A minibinder against a DUF6894 domain-containing protein

The starting design is a helical minibinder of 87 residues that rests its second and third helices against a DUF6894 domain-containing protein from Alphaproteobacteria.

Target sequence: MAQYFLHVHNGTGFTRDEEGQDFADLTAARIGAIDGIRSILSEEVRSGALDLAGQVEVTDAAGHIALTLPFEEAVEIHRRSTTIEESL

Starting design: MSSEEKLEKKAEELFSGSAFRRAAVFKEFGPEFPGKEKMEVLHELNKAAKELEARGETEKAKEIREKKRKAQKEIIDEFLEYVAKKQ

The predicted pose of the binder on its target:
Amino acid sequence: MAQYFLHVHNGTGFTRDEEGQDFADLTAARIGAIDGIRSILSEEVRSGALDLAGQVEVTDAAGHIALTLPFEEAVEIHRRSTTIEESL
Amino acid sequence: MSSEEKLEKKAEELFSGSAFRRAAVFKEFGPEFPGKEKMEVLHELNKAAKELEARGETEKAKEIREKKRKAQKEIIDEFLEYVAKKQ
């Protein structure tokens, strides 16, 4: 178990994780960061927007960066497919 | 739940939610939201309280935490007023 802090960089700047969270290892912290990104993106999509400009900065308790995860790495986006007839 | 109750829950997420939820609230209400800079003051107060606790100065740490709590309520009230004016 190790404590990691999942800080968020986006268009409004830097948002600090004040509390941190215990994870089994860095892989678990990466999964937690992915889940967090998907949560904010899904809420944004409900309002008609999808903004991938951002990243999560994972640090240990001393503030050392262990991982940086861009928002786009948390999702797969399929564009440029042939336009399919819209269900009318 | 009323629209006002939903907004109050979003305001509370500024302090009790994860950094993801706080970042989402800041983005939703944009650079015009006056409370973002005040959130940095809360960070400094929290850091000061933790340092005082580490030194065993529990009474001083409690005073700082109370100051932080009052500042949090002020930010929530400002957020609710800001959103109400934009409606």

All structures and shifts in binding described here are computed, and none has been checked by experiment.

From binder helix 2, F20 reaches into a hydrophobic pocket between the target's strands and helix, lined by L6, V8, A33, G36, I37, I40 and V56. Binder A19 lies against target T15 and D17, A23 against target V8 and T15, and F26 against target T15. Binder R22 hydrogen-bonds to the backbone of target R16, and binder K27 forms salt bridges with target E44 and D51. On binder helix 3, E40 pairs with target R16, while H43 meets target R16 and E18. Each variant is made from the best design so far, the incumbent, and compared with it. All swaps are in the binder.

1. F26->W enlarges the helix 2 ring that rests on target T15. The variant ranks about level with the starting design, which stays the incumbent. W26 only grazes target T12 and T15. Small contacts appear elsewhere, including binder R22 against target T15 and a hydrogen bond from binder K36 to target T12, without a net predicted benefit.

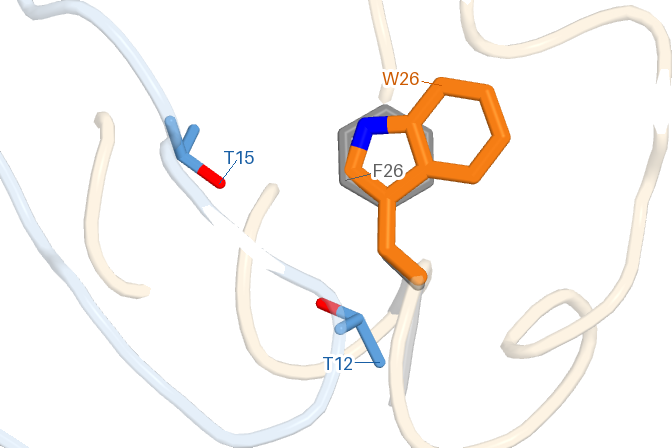
F26->W beside target T12 and T15, with the old side chain in gray, the new one in orange and target residues in blue. Throughout, dashed lines are the polar contacts of just the one model drawn; the discussion ignores those that don't recur across predictions.

2. A19->Y and H43->R are made together. A19 sits against target T15 and D17, while H43 lies on target R16 and E18 and hydrogen-bonds to the latter. The pair is predicted to impair binding severely. The variant cannot be placed reliably on the target, so there are no new contacts to read. Tyrosine may be too bulky, or arginine may repel target R16, but the two effects cannot be separated.

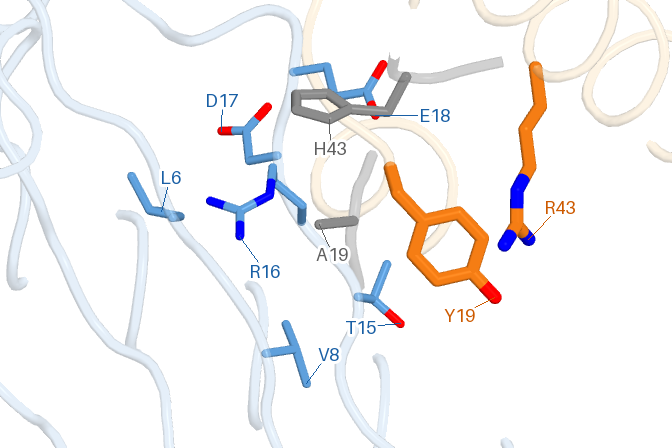
A19->Y and H43->R, with target L6, V8 and T15 through E18.

3. K36->Q changes a helix 3 lysine that brushes target T12 and F14, and V83->A trims a helix 4 residue with no lasting target contact. This variant comes out ahead in the prediction and becomes the incumbent, carrying both swaps forward. Q36 hydrogen-bonds to target T12, T15 and the backbone of G13, and fits against T12 through F14. Binder A23 also gains a backbone hydrogen bond with target N10, and binder E40 meets target F14. An amide can both donate and accept hydrogen bonds, which plausibly suits this polar stretch. A83 stays clear of the target, so Q36 is the likelier contributor, though neither swap is isolated here.

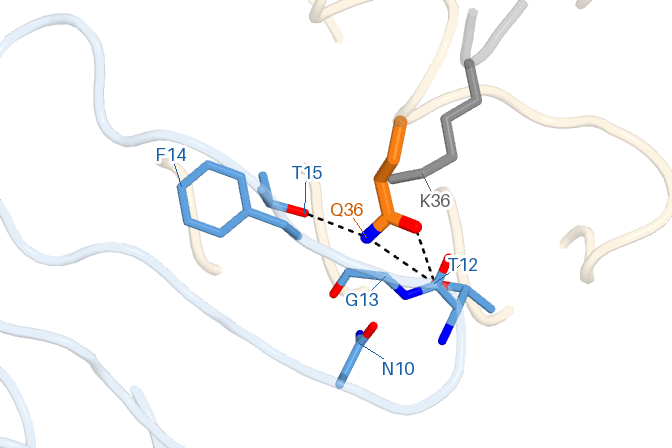
K36->Q with target N10, T12, G13, F14 and T15.

4. H43->D puts a short acid in place of the ring lying on target R16 and E18. It ranks far lower than the incumbent. D43 forms a salt bridge with target R16 but also brings its negative charge close to target E18. That repulsion, along with the loss of the ring's flat surface, probably outweighs the new ion pair.

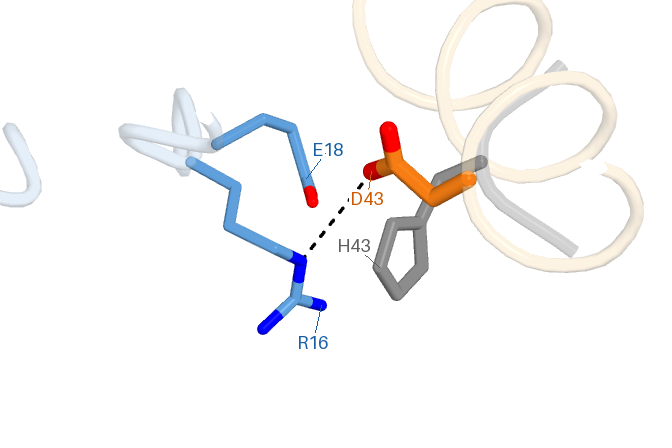
H43->D with target R16 and E18.

5. H43->Q exchanges the same histidine, a hydrogen-bond partner of target E18, for a neutral amide. The prediction puts it far behind. Q43 still touches target E18 but loses the hydrogen bond and the contact with target R16, and binder Q36 loses its bonds to target T12 and G13. Since no negative charge is added, the missing ring looks like the cause shared with the aspartate variant.

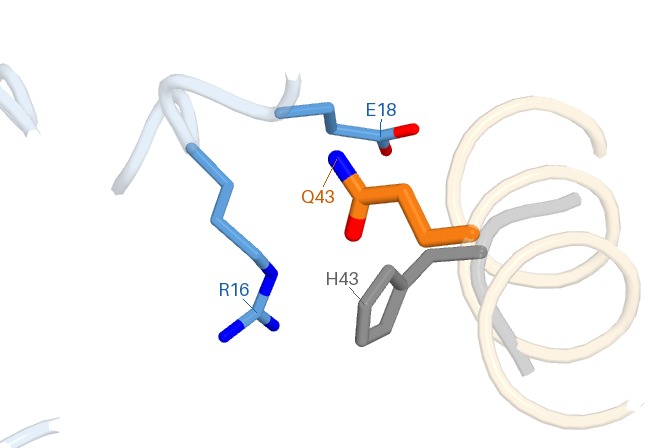
H43->Q beside target R16 and E18.

6. F20->I places a smaller, branched side chain in the pocket, where the incumbent's phenylalanine touches target L6, V8, G36, I37, I40 and V56. Predicted binding is essentially unchanged, and the incumbent stays. I20 no longer reaches target L6 or I37. Meanwhile binder R21 gains a hydrogen bond to target S39 and a salt bridge with target E43, and binder A24 meets target I40. These contacts may offset a less completely filled pocket.

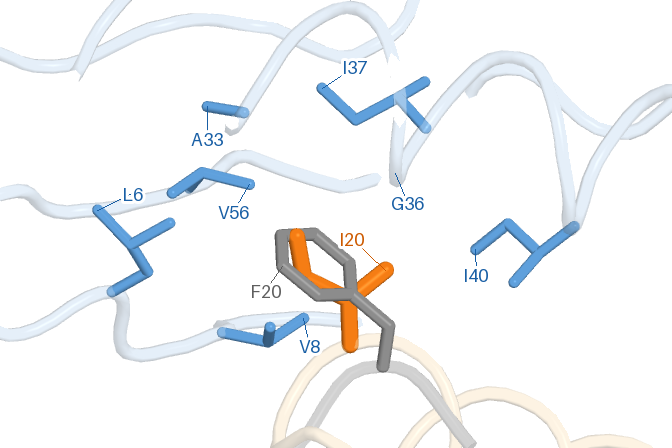
F20->I among target L6, V8, A33, G36, I37, I40 and V56.

7. A23->Y is combined with P31->Q. A23 sits on target V8 and T15 and has the backbone bond with target N10, while the binder's loop residue P31 skims target T12. The variant ranks much lower. Y23 spreads over target V8, N10, T15, I40 and F71, but the backbone bond disappears and binder Q36 lets go of target T12. Q31 makes no consistent contact. The large ring may wedge the surfaces apart, though the loop swap could share the blame.

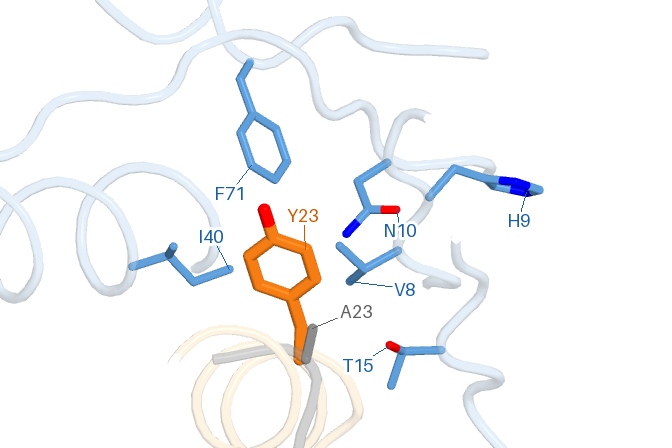
A23->Y with target V8, H9, N10, T15, I40 and F71.

8. A23->S adds just a hydroxyl to the methyl group facing target V8 and T15. This is predicted to impair binding greatly. No dependable bound arrangement emerges, so contacts offer no explanation. One possibility is that a polar group is costly to bury in a tight space beside target V8.

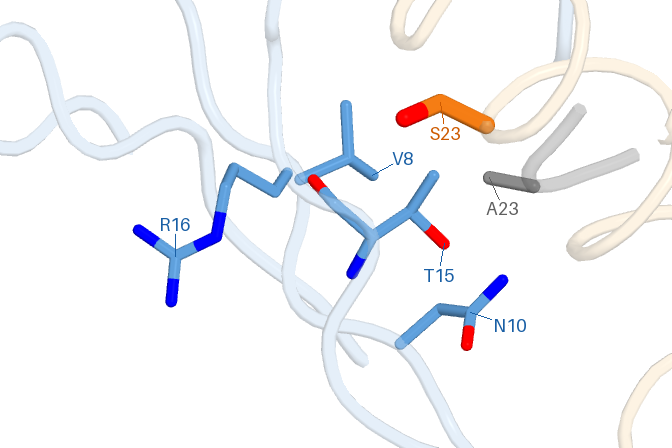
A23->S laid onto the earlier design's pose, with target V8, N10, T15 and R16.

9. A23->V and Q36->H alter both the alanine on target V8 and T15 and the glutamine bonded to target T12, G13 and T15. Together they come out far behind in the prediction. V23 reaches target I40 but lacks the backbone bond with target N10. H36 bonds to the backbone of target T12 and F14 while giving up T15, and binder K27 loses its salt bridge with target D51. Either swap could be responsible.

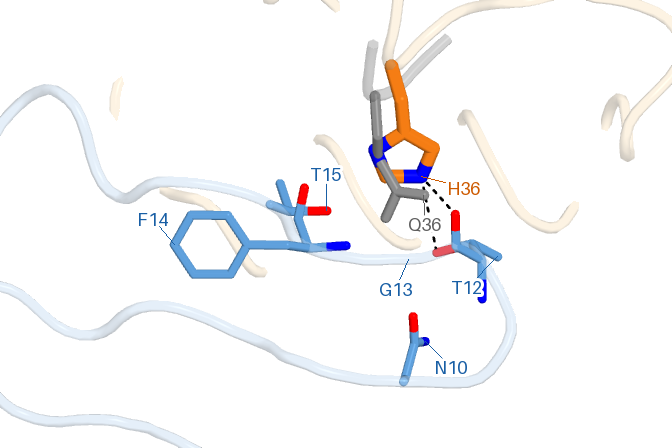
Q36->H with target N10 and T12 through T15.

10. P31->K replaces the loop proline that lightly touches target T12. The ranking hardly moves, and the swap is not kept. K31 has no persistent target contact and the rest of the interface is unchanged, suggesting that the proline's touch contributes little.

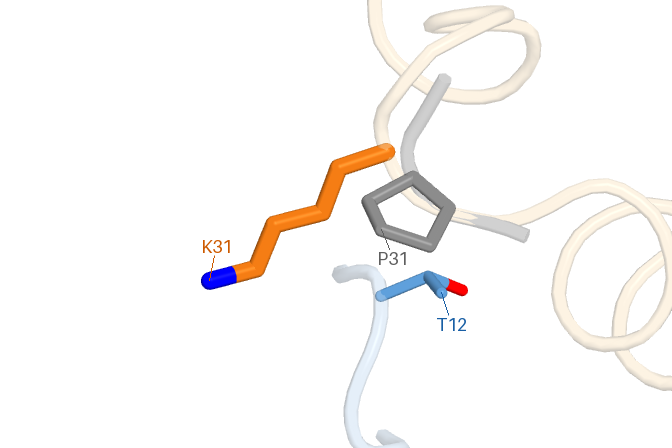
P31->K near target T12.

11. F26->W is now made in the design carrying Q36 and A83, where F26 only grazes target T12 and T15. The swap is predicted to improve binding and joins the incumbent. W26 touches those threonines just as lightly, and binder R22 gains contact with target T15. That contact also appears in variant 1, so it does not by itself explain the different outcome. The value of tryptophan seems to depend on its surroundings, perhaps on Q36 holding the same target loop.

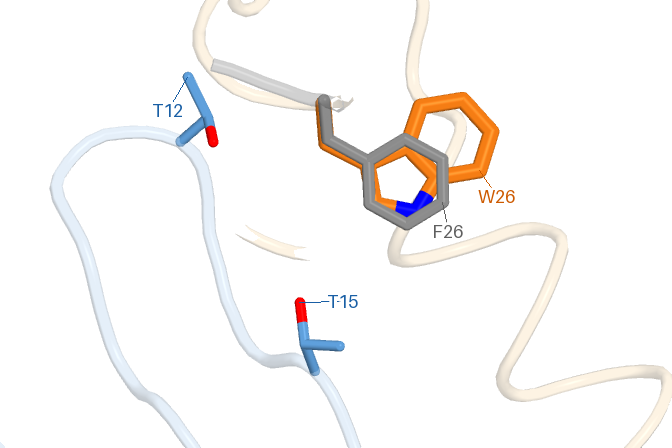
F26->W next to target T12 and T15.

12. P31->A substitutes alanine for the proline at the edge of target T12. The variant ranks lower and is dropped. A31 keeps the same faint touch, so the contacts do not account for the result. A looser loop is conceivable, but lysine is tolerated here in the previous incumbent, which argues against a strict need for proline.

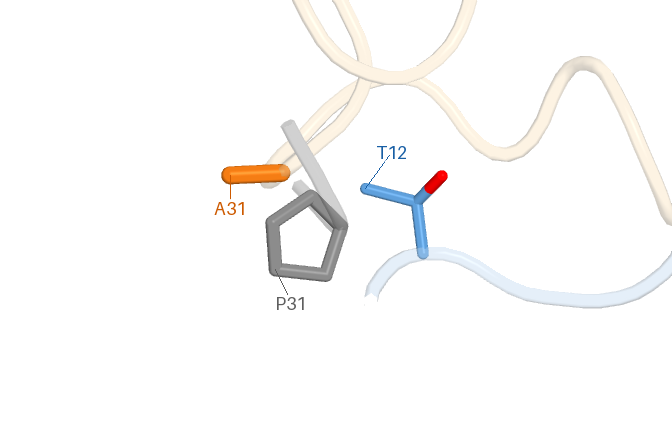
P31->A near target T12.

13. V25->I adds a carbon to a helix 2 residue that has no regular contact with the target. It comes out ahead in the prediction, and I25 is carried forward. The isoleucine does not engage the target either, leaving the gain unexplained by contacts. Better packing within the binder or a steadier helix 2 might be responsible.

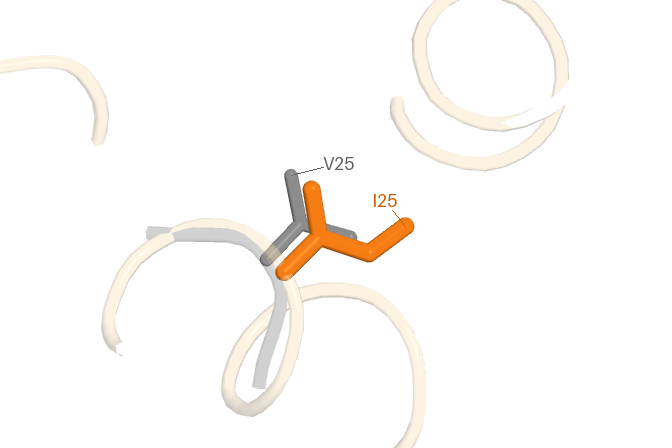
V25->I, with no target residue close enough to be drawn.

14. A23->N brings an amide to the site where alanine meets target V8, N10 and T15. Predicted binding is sharply impaired. N23 hydrogen-bonds to target N10 and T15 and reaches target I40, yet the backbone bond is gone. Binder R22 also leaves target T15, and binder K27 loses target D51. The added bulk probably shifts helix 2 at a cost greater than the new bonds repay.

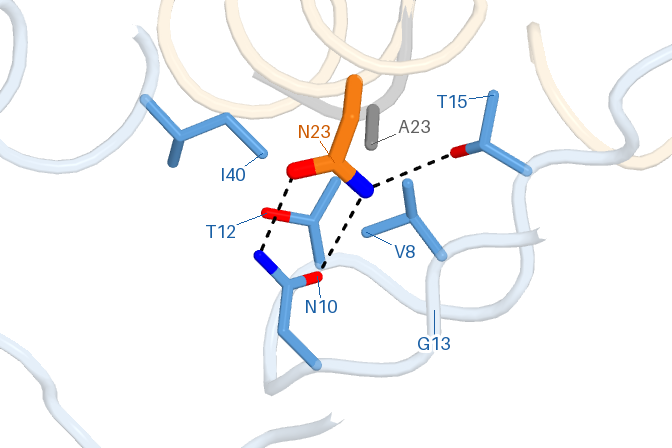
A23->N with target V8, N10, T12, G13, T15 and I40.

15. H43->W sets a larger ring where histidine contacts target R16 and hydrogen-bonds to target E18. The two designs rank about equally, so histidine stays. W43 lies against both target residues without the hydrogen bond. Taken with the aspartate and glutamine variants, this suggests that a flat ring across the pair matters more than that bond.

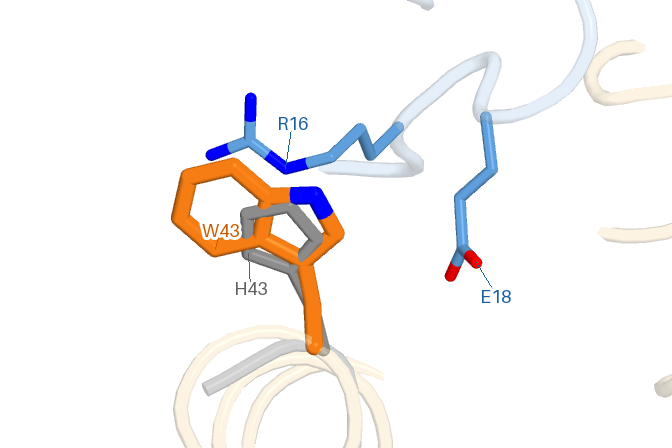
H43->W with target R16 and E18.

16. Q36->M puts a nonpolar chain of similar length in place of the glutamine, which now hydrogen-bonds to target N10, T12, T15 and the G13 backbone. The variant falls far behind in the prediction. M36 finds no stable contact, and binder E40 loses target F14. This single swap supports the inference that polar bonding is what makes position 36 useful.

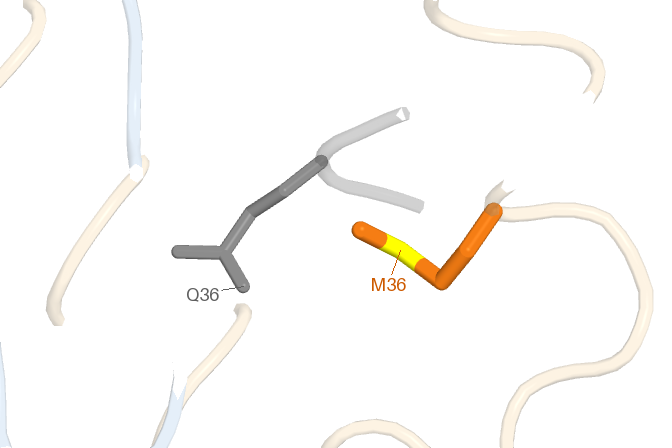
Q36->M, with the old binder laid onto the new pose and no target residue near enough to be drawn.

17. A23->V, this time alone, branches the side chain that sits on target V8 and T15. It ranks far lower than the incumbent. As in variant 9, V23 reaches target I40 while the backbone bond with target N10 and the bridge from binder K27 to target D51 are lost. Valine is thus enough for a large predicted loss, probably because even a hydrophobic group has too little room here.

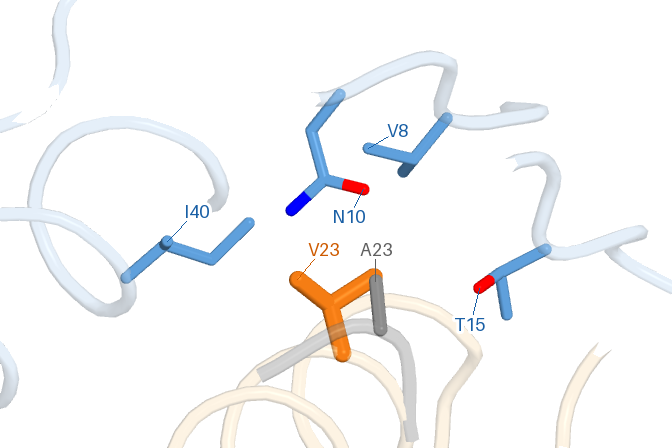
A23->V with target V8, N10, T15 and I40.

The best design overall is variant 13, which carries V25->I, F26->W, K36->Q and V83->A. It ranks far higher than the starting design, and its interface is predicted with confidence.

Final design: MSSEEKLEKKAEELFSGSAFRRAAIWKEFGPEFPGQEKMEVLHELNKAAKELEARGETEKAKEIREKKRKAQKEIIDEFLEYAAKKQ

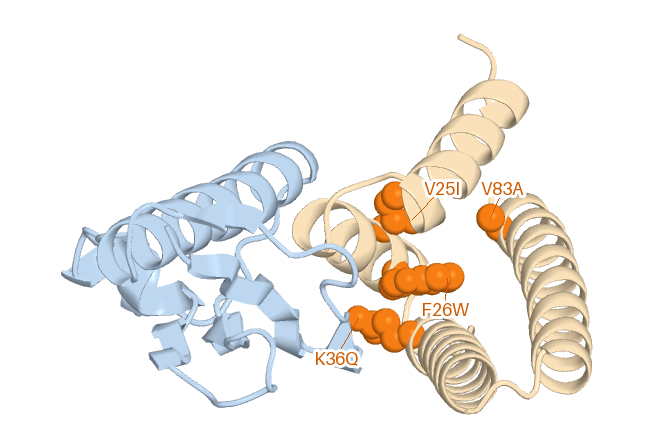
The whole final complex, with the target in pale blue, the binder in pale orange and side chains that differ from the start as orange spheres.

Against this target, the predictions favor a closely seated helix with a hydrophobic side chain at binder position 20, in the pocket around target V8, I40 and V56. Phenylalanine and isoleucine serve about equally. They favor alanine at position 23, glutamine at 36 to bond with the target stretch from N10 to T15, and a ring such as histidine or tryptophan at 43, over target R16 and E18. The final model also retains binder A19 against target D17, R22 on the target R16 backbone, K27 paired with target E44 and D51, and E40 paired with target R16, although none of these is varied alone. Binder I25 and W26 help in the backgrounds where they are adopted, with little or no direct contact.

The predictions argue against anything larger or more polar than alanine at position 23, methionine at 36, aspartate or glutamine at 43 and, less strongly, alanine at 31. They also discourage gaining contacts at position 23 at the expense of the hydrogen bonds and salt bridges around it.